Student: The target is the multifunctional methyltransferase subunit TRM112-like protein from Atta colombica: MKLLTHNMLTSRAMKGVTVGYPLKIIARDIRVSEVDFNPEYIARIIPKLDWTVLWKAAESIGHVGELPQILIEDFETNEDFLKKAHHILLEVEVINGDLLCPESGRKFPINDGIPNMLLNEDEI

The starting binder is a nanobody, numbered sequentially along its chain: QVQLVETGGGSVQAGDSLTLSCAASERTVMNDFVGWYRQVPGKEREPVAALRELVFLPNYADSVEGRFTISRDNAKNTMYLRMSSLKPEDTAVYYCAAASFGPRTGRLHYWGQGTQVTVSS

This is the structural model for those sequences.
């Protein structure tokens, strides 16, 4: 699971869950790999993120590095910042672990980098 | 009133392919969660496949992974389940489900009426 994916996942589809965001990451295995850098893509996606959630997620798994806690001004033209964001969003991957709903305590397993967000009938 | 309507069920032989469709009467019905469930008589409905559009995260039950594909056509307000390499164990009533969330409406949850899929050996 990439941190870009984590930033957009909720458990709000669950019965009795009102917020369901962010999901807590319980990382067991993390892989870091190279992904081709596309600065235009990163600049377009940053406004769609909850930056605070991204930063805290990266910190919680020990991969925050030098990423600023507050989204910087004029980030669209700051290539060094876009590279740091690219690394955290796309190159750090939770391979095995769990996502925990903050309200219900429901765990969603991450296996082979894929969170299983299937819900049973009684959970929807 | 909002409706989900499944079509494309029927009787086929083992190894065949079949595509189910689920059409929503309103676009907003499928904004947050869409999924396929199936029920064998005497058993609970089980999840088969689900899709979270915002992140494009398809999930599949282990029993169908690699054989079934969930997809969506937003222009048609329609979700699909493409079922390949069908087995007799896939015989069930298939239901589509959707959920949406609004600031005034809260959580709204919808089921289709079901469509029968029968796979002969």
């Amino acid at each position: 699971m990439k941190l870009l994916t984590h930033n957009m996942l909720t458990s709000r589809a669950m019965k009795g869950v009102t917020v369901g965001y962010p999901l807590k990451i319980i990382a067991r295995d993390i892989r870091v790999s190279e992904v081709d850098f596309n600065p235009e893509y990163i600049a377009r996606i940053i406004p769609k993120l909850d930056w605070t959630v991204l930063w805290k997620a990266a910190e919680s798994i020990g991969h925050v590095g030098e990423l600023p806690q507050i989204l910087i001004e004029d980030f669209e033209t700051n290539e060094d910042f876009l590279k740091k964001a690219h690394h955290i969003l796309l190159e750090v991957e939770v391979i095995n672990g769990d996502l925990l709903c903050p309200e219900s305590g429901r765990k969603f397993p991450i296996n082979d980098g894929i969170p299983n967000m299937l819900l049973n009938e009684d959970e929807i | 009133q909002v409706q989900l309507v499944e079509t494309g069920g029927g009787s086929v032989q083992a190894g065949d392919s079949l595509t189910l469709s689920c059409a929503a009467s309103e676009r907003t019905v499928m904004n947050d969660f869409v999924g396929w469930y199936r029920q064998v008589p005497g058993k609970e409905r089980e999840p088969v496949a689900a899709l979270r559009e915002l992140v494009f995260l398809p999930n599949y039950a282990d029993s169908v992974e690699g054989r079934f594909t969930i997809s969506r056509d937003n222009a048609k307000n329609t979700m699909y389940l493409r079922m390949s390499s069908l087995k007799p164990e896939d015989t069930a009533v298939y239901y589509c489900a959707a959920a949406s969330f609004g600031p005034r409406t809260g959580r709204l949850h919808y089921w289709g009426q079901g469509t029968q899929v029968t796979v002969s050996s």

How does it sit?

Tutor: The structures are computed, and every effect on binding is a model's judgment of the interface, not a measurement. The binder's CDR2 residues R52 and N59 and framework Y37 hydrogen-bond to the backbone of the target's P115–L119 loop. CDR2 also covers target M8 and L9, CDR3 meets target R12–K15 and I124, and framework R45 forms a salt bridge with target E121. This design is our reference until a step improves on it.

Student: What does L57R do in CDR2?

Tutor: Predicted affinity is far lower. Leucine rests against target L9 and P115, whereas the arginine variant cannot be placed reliably. A charge probably suits that nonpolar patch poorly.

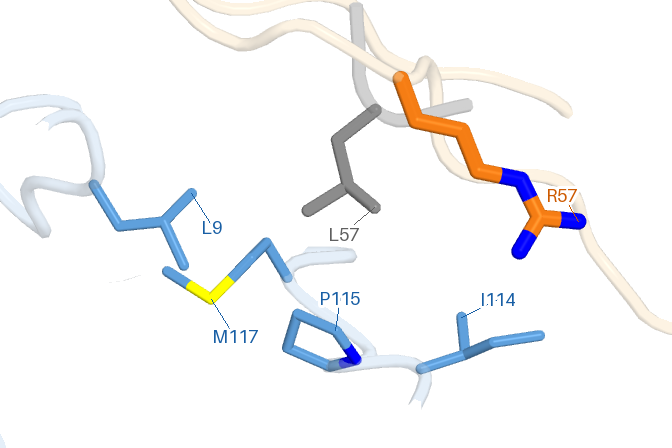
L57R near target L9 and P115, with the old side chain gray, the new one orange and target residues blue. Here and below, any dashes link polar atoms that lie close in one sampled model; the discussion ignores those that don't recur across predictions.

Student: And N59D, in the same loop?

Tutor: It is predicted to bind much more weakly. Asparagine hydrogen-bonds to the backbone of target P115 and M117. The variant's pose is uncertain, but aspartate lacks the amide's hydrogen-bond donor, and its charge may repel backbone carbonyls.

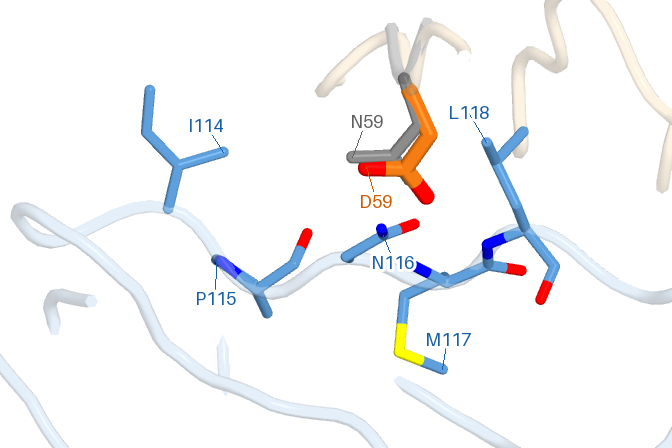
N59D overlaid on the reference pose, beside target P115 and M117.

Student: What about L54F+R107I, spanning CDR2 and CDR3?

Tutor: Predicted affinity falls sharply, with no dependable pose. L54 only grazes target M8, while R107 hydrogen-bonds to the backbone of target A13 and I124. Isoleucine's side chain cannot do that, though either substitution could be responsible.

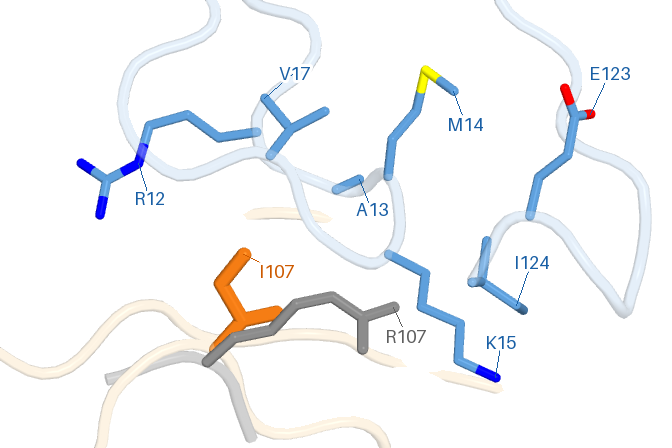
R107I overlaid on the reference pose, near target A13 and I124.

Student: How does R52K fare in CDR2?

Tutor: Binding is predicted to be far weaker. Lysine still touches target M117, but its backbone hydrogen bond goes to target T10 instead. Positive charge alone seems insufficient; arginine's reach and broad hydrogen-bonding tip may matter.

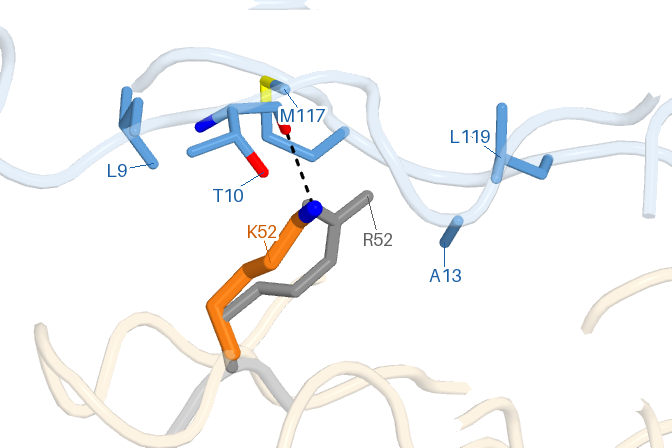
R52K beside target T10 and M117.

Student: And V55I+N59S, both in CDR2?

Tutor: Predicted affinity is about the same, so the reference stays. Isoleucine touches target L9 as well as M8. Serine keeps the backbone hydrogen bond to target M117 but loses that to P115. Both changes may be tolerated, or they may offset each other.

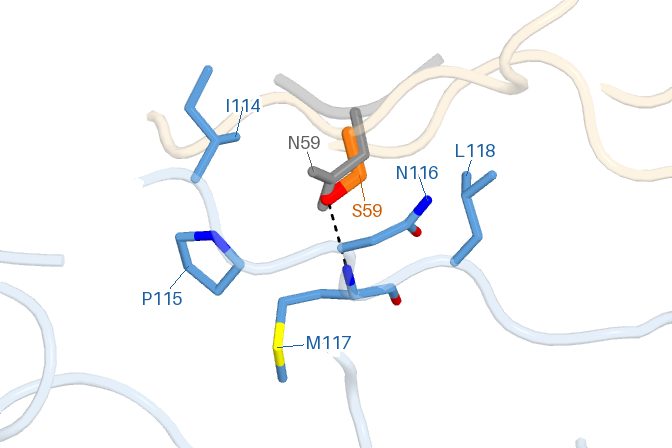
N59S beside target P115 through L118.

Student: What comes of R52G+L57W in that loop?

Tutor: The pair is predicted to bind much more weakly, and its placement is unclear. Glycine removes the side chain that bonds to target M117, while tryptophan may crowd target L9 and P115. Their effects cannot be separated.

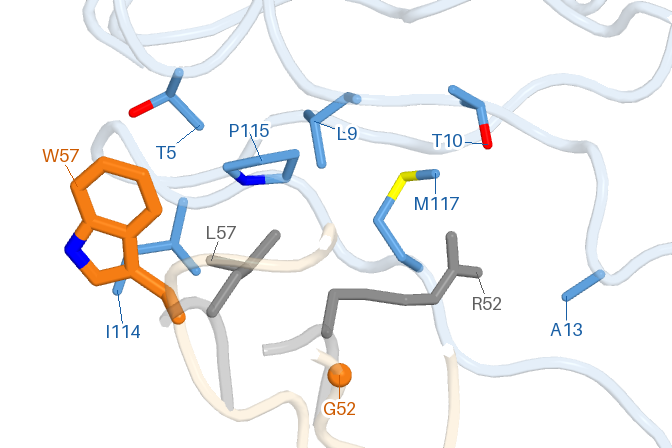
R52G+L57W overlaid on the reference pose, near target L9, P115 and M117.

Student: What about F101N+R107Y in CDR3?

Tutor: Predicted affinity is far lower. In the reference, F101 lies against target R12, and R107 reaches the target backbone. No trustworthy pose emerges, so losing the ring at 101 or the flexible donor at 107 are only possible explanations.

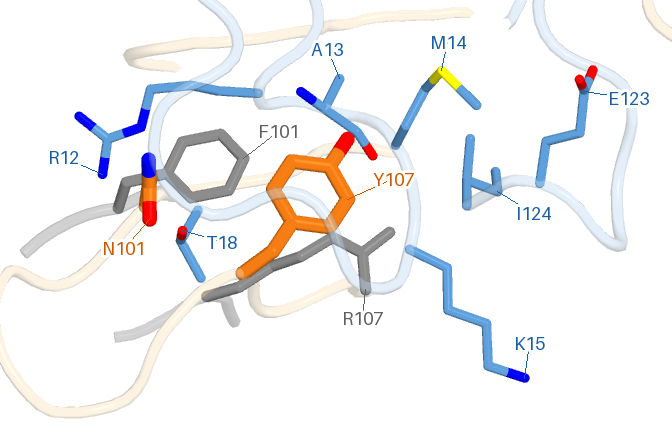
F101N+R107Y overlaid on the reference pose, near target R12, A13 and I124.

Student: And A50W, at the start of CDR2?

Tutor: Much weaker binding is predicted, without a settled pose. Alanine only brushes target L118, but light contact need not mean spare room, and tryptophan is probably too large.

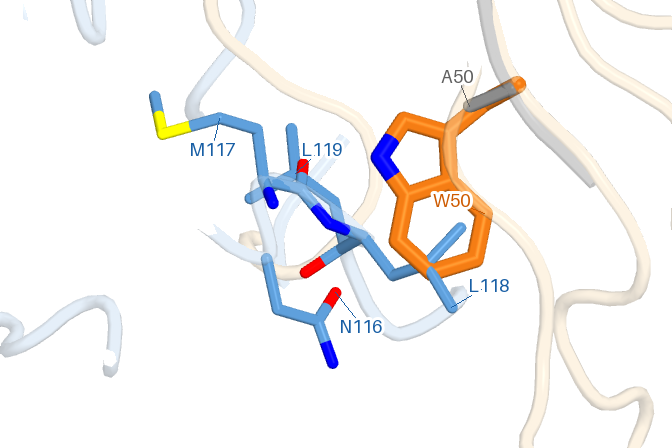
A50W overlaid on the reference pose, beside target L118.

Student: What does N59G+F101D do across CDR2 and CDR3?

Tutor: It lowers predicted affinity greatly and leaves the pose in doubt. The amide that bonds to target P115 and M117 is gone, as is the ring against target R12. Aspartate could in principle pair with that arginine, but any benefit fails to rescue this combination.

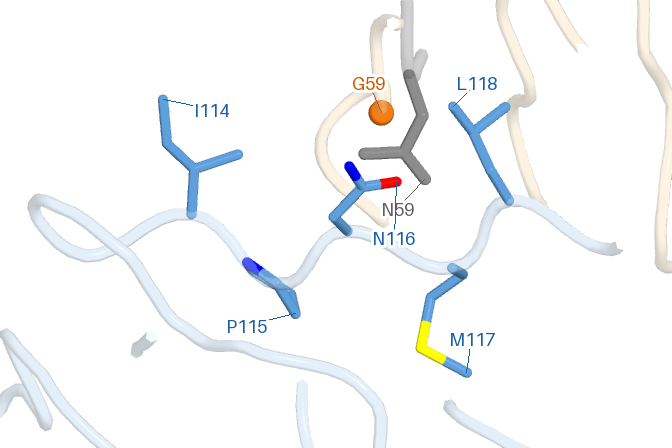
N59G beside target P115 and M117.

Student: And R52F+F101Y, in the same loops?

Tutor: This variant is predicted to bind far more weakly. Tyrosine retains the contact with target R12, while F52 touches target M117 without hydrogen-bonding to it. Given R52K, that missing bond is a plausible cause, although this step does not isolate it.

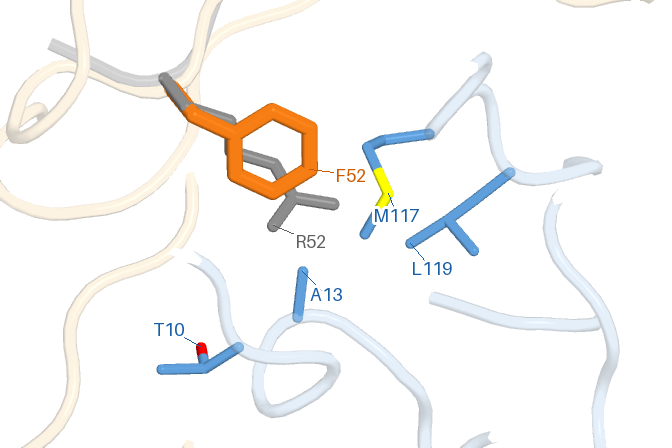
R52F near target T10 and M117.

Student: What happens with F33Y in CDR1?

Tutor: Predicted affinity is higher, and this becomes the reference. The ring still sits against target A13 and L119, and the new hydroxyl hydrogen-bonds to the L119 backbone. Binder Y37 also gains packing against L119, while N59 loses its packing against target M117. The benefit probably comes from adding a polar bond while preserving the ring's fit.

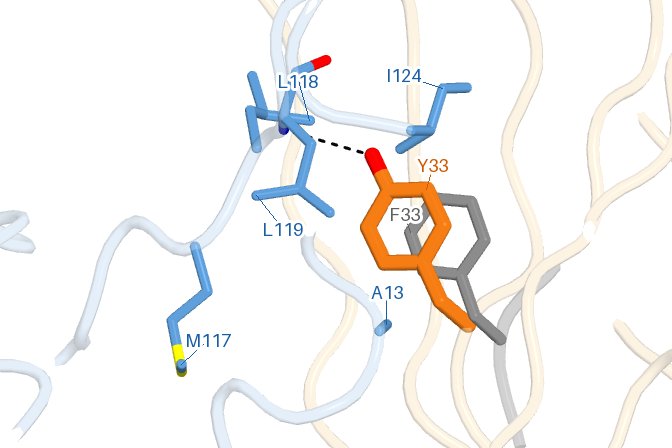
F33Y beside target A13 and L119.

Student: With Y33 carried forward, what does H109S do in CDR3?

Tutor: Predicted binding is essentially unchanged, so it is not kept. Serine touches target I124 as histidine does, and binder R107 gains a backbone hydrogen bond to target E123. The histidine ring appears dispensable.

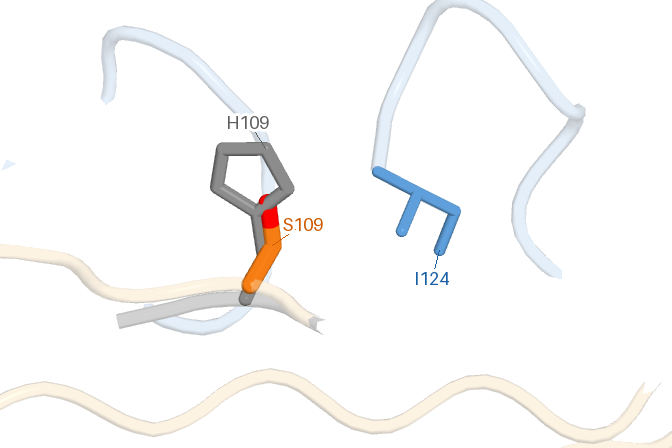
H109S beside target I124.

Student: And A99G+R107V, also in CDR3?

Tutor: Predicted affinity drops steeply, and the binder has no reliable placement. Glycine removes the methyl group against target A13, and valine cannot replace arginine's hydrogen bonds, which in this reference reach the backbone of target A13 and M14. Either loss could matter.

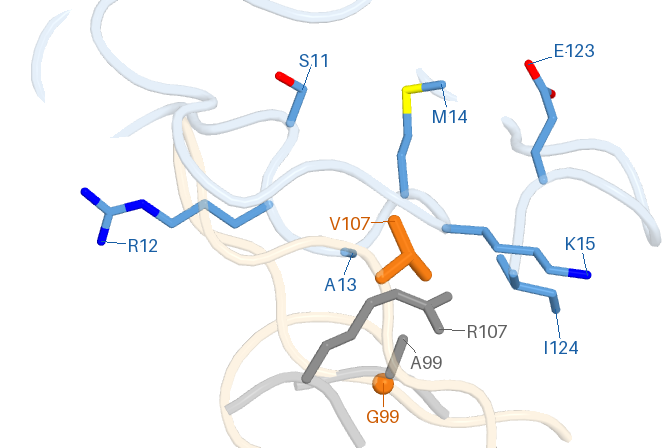
A99G+R107V overlaid on the reference pose, near target A13, M14 and I124.

Student: What about V55A+A99V, in CDR2 and CDR3?

Tutor: The pair is predicted to bind more tightly and joins Y33 in the reference. A55 keeps target M8 and L9 but gives up T5, which valine touches in the preceding reference. V99 reaches target I124 as well as A13, perhaps filling nonpolar space.

Nearby, R52 gains a backbone hydrogen bond to target T10, and binder P47 and F101 pick up target N120 and A13, respectively. R107 loses its contacts with target M14 and I124. Neither substitution can take the credit alone.

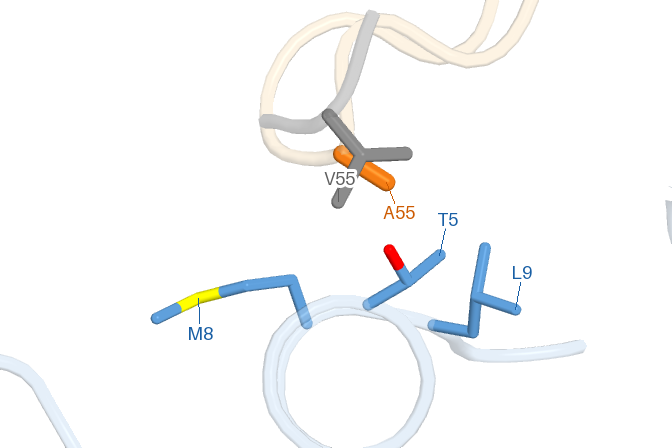
V55A near target T5, M8 and L9.

Student: How does D32Y+V99Y fare, in CDR1 and CDR3?

Tutor: Predicted affinity is much lower, with no convincing pose. Replacing D32 removes a salt bridge to target R12, and tyrosine at 99 may be too bulky beside target A13 and I124. Both could contribute.

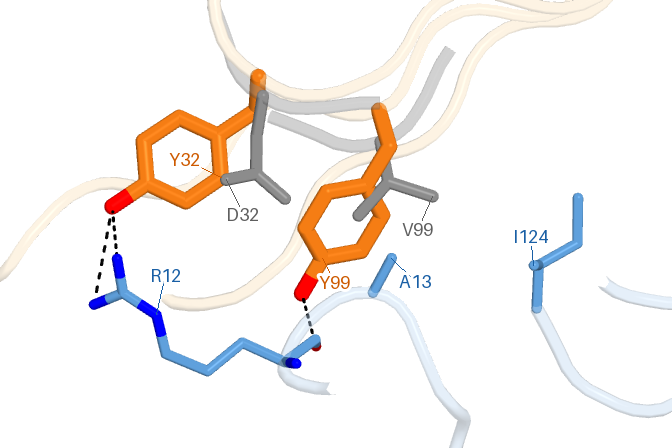
D32Y+V99Y near target R12, A13 and I124.

Student: And R107K in CDR3?

Tutor: It is predicted to bind about as tightly, so arginine stays. Arginine hydrogen-bonds to the backbone of target A13 and lies against K15; lysine instead bonds to the backbone of target R12, M14 and V17. Meanwhile, Y33 loses its bond to target L119 and V99 its contact with target I124, so gains and losses may cancel.

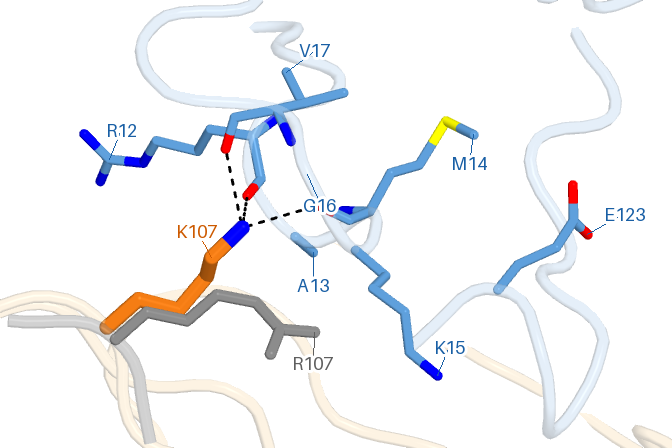
R107K near target R12, A13, M14 and V17.

Student: Which design comes out best overall?

Tutor: F33Y+V55A+A99V, which has a confidently modelled interface and higher predicted affinity than the start: QVQLVETGGGSVQAGDSLTLSCAASERTVMNDYVGWYRQVPGKEREPVAALRELAFLPNYADSVEGRFTISRDNAKNTMYLRMSSLKPEDTAVYYCAAVSFGPRTGRLHYWGQGTQVTVSS

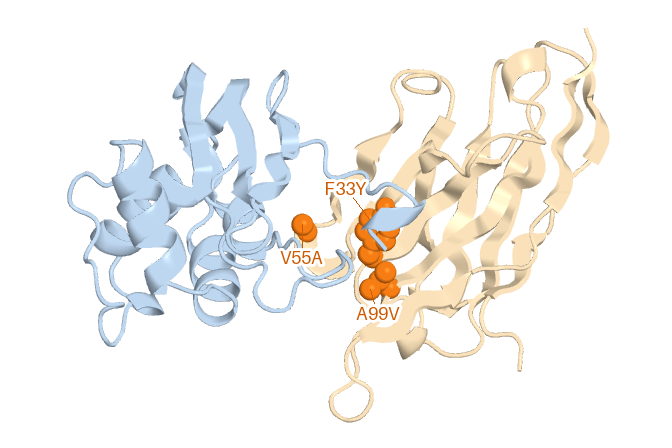
The final complex, with the target pale blue, the binder pale orange and side chains that differ from the start as orange spheres.

Student: So what does this target want from a binder?

Tutor: The predictions favor side chains that hydrogen-bond to its loop backbone: binder Y33 and Y37 to target L119, R52 to T10 and M117, and N59 to P115 and M117. Position 52 seems to need arginine, while 59 suits a neutral polar residue, with serine tolerated alongside V55I. At 107, a long, positive donor, either arginine or lysine, serves.

Around those bonds, they favor nonpolar groups of fitting size: L57 against target L9 and P115, and A55 together with V99, against target M8 and L9 and target A13 and I124, respectively. The best design also keeps F101 and the salt bridges from binder D32 and R45 to target R12 and E121, though none is tested alone.

They argue against arginine at 57, aspartate at 59, a bulky residue at 50 and replacing R52. Less certainly, because the evidence comes from paired substitutions, they disfavor nonpolar or aromatic residues at 107 and glycine or tyrosine at 99.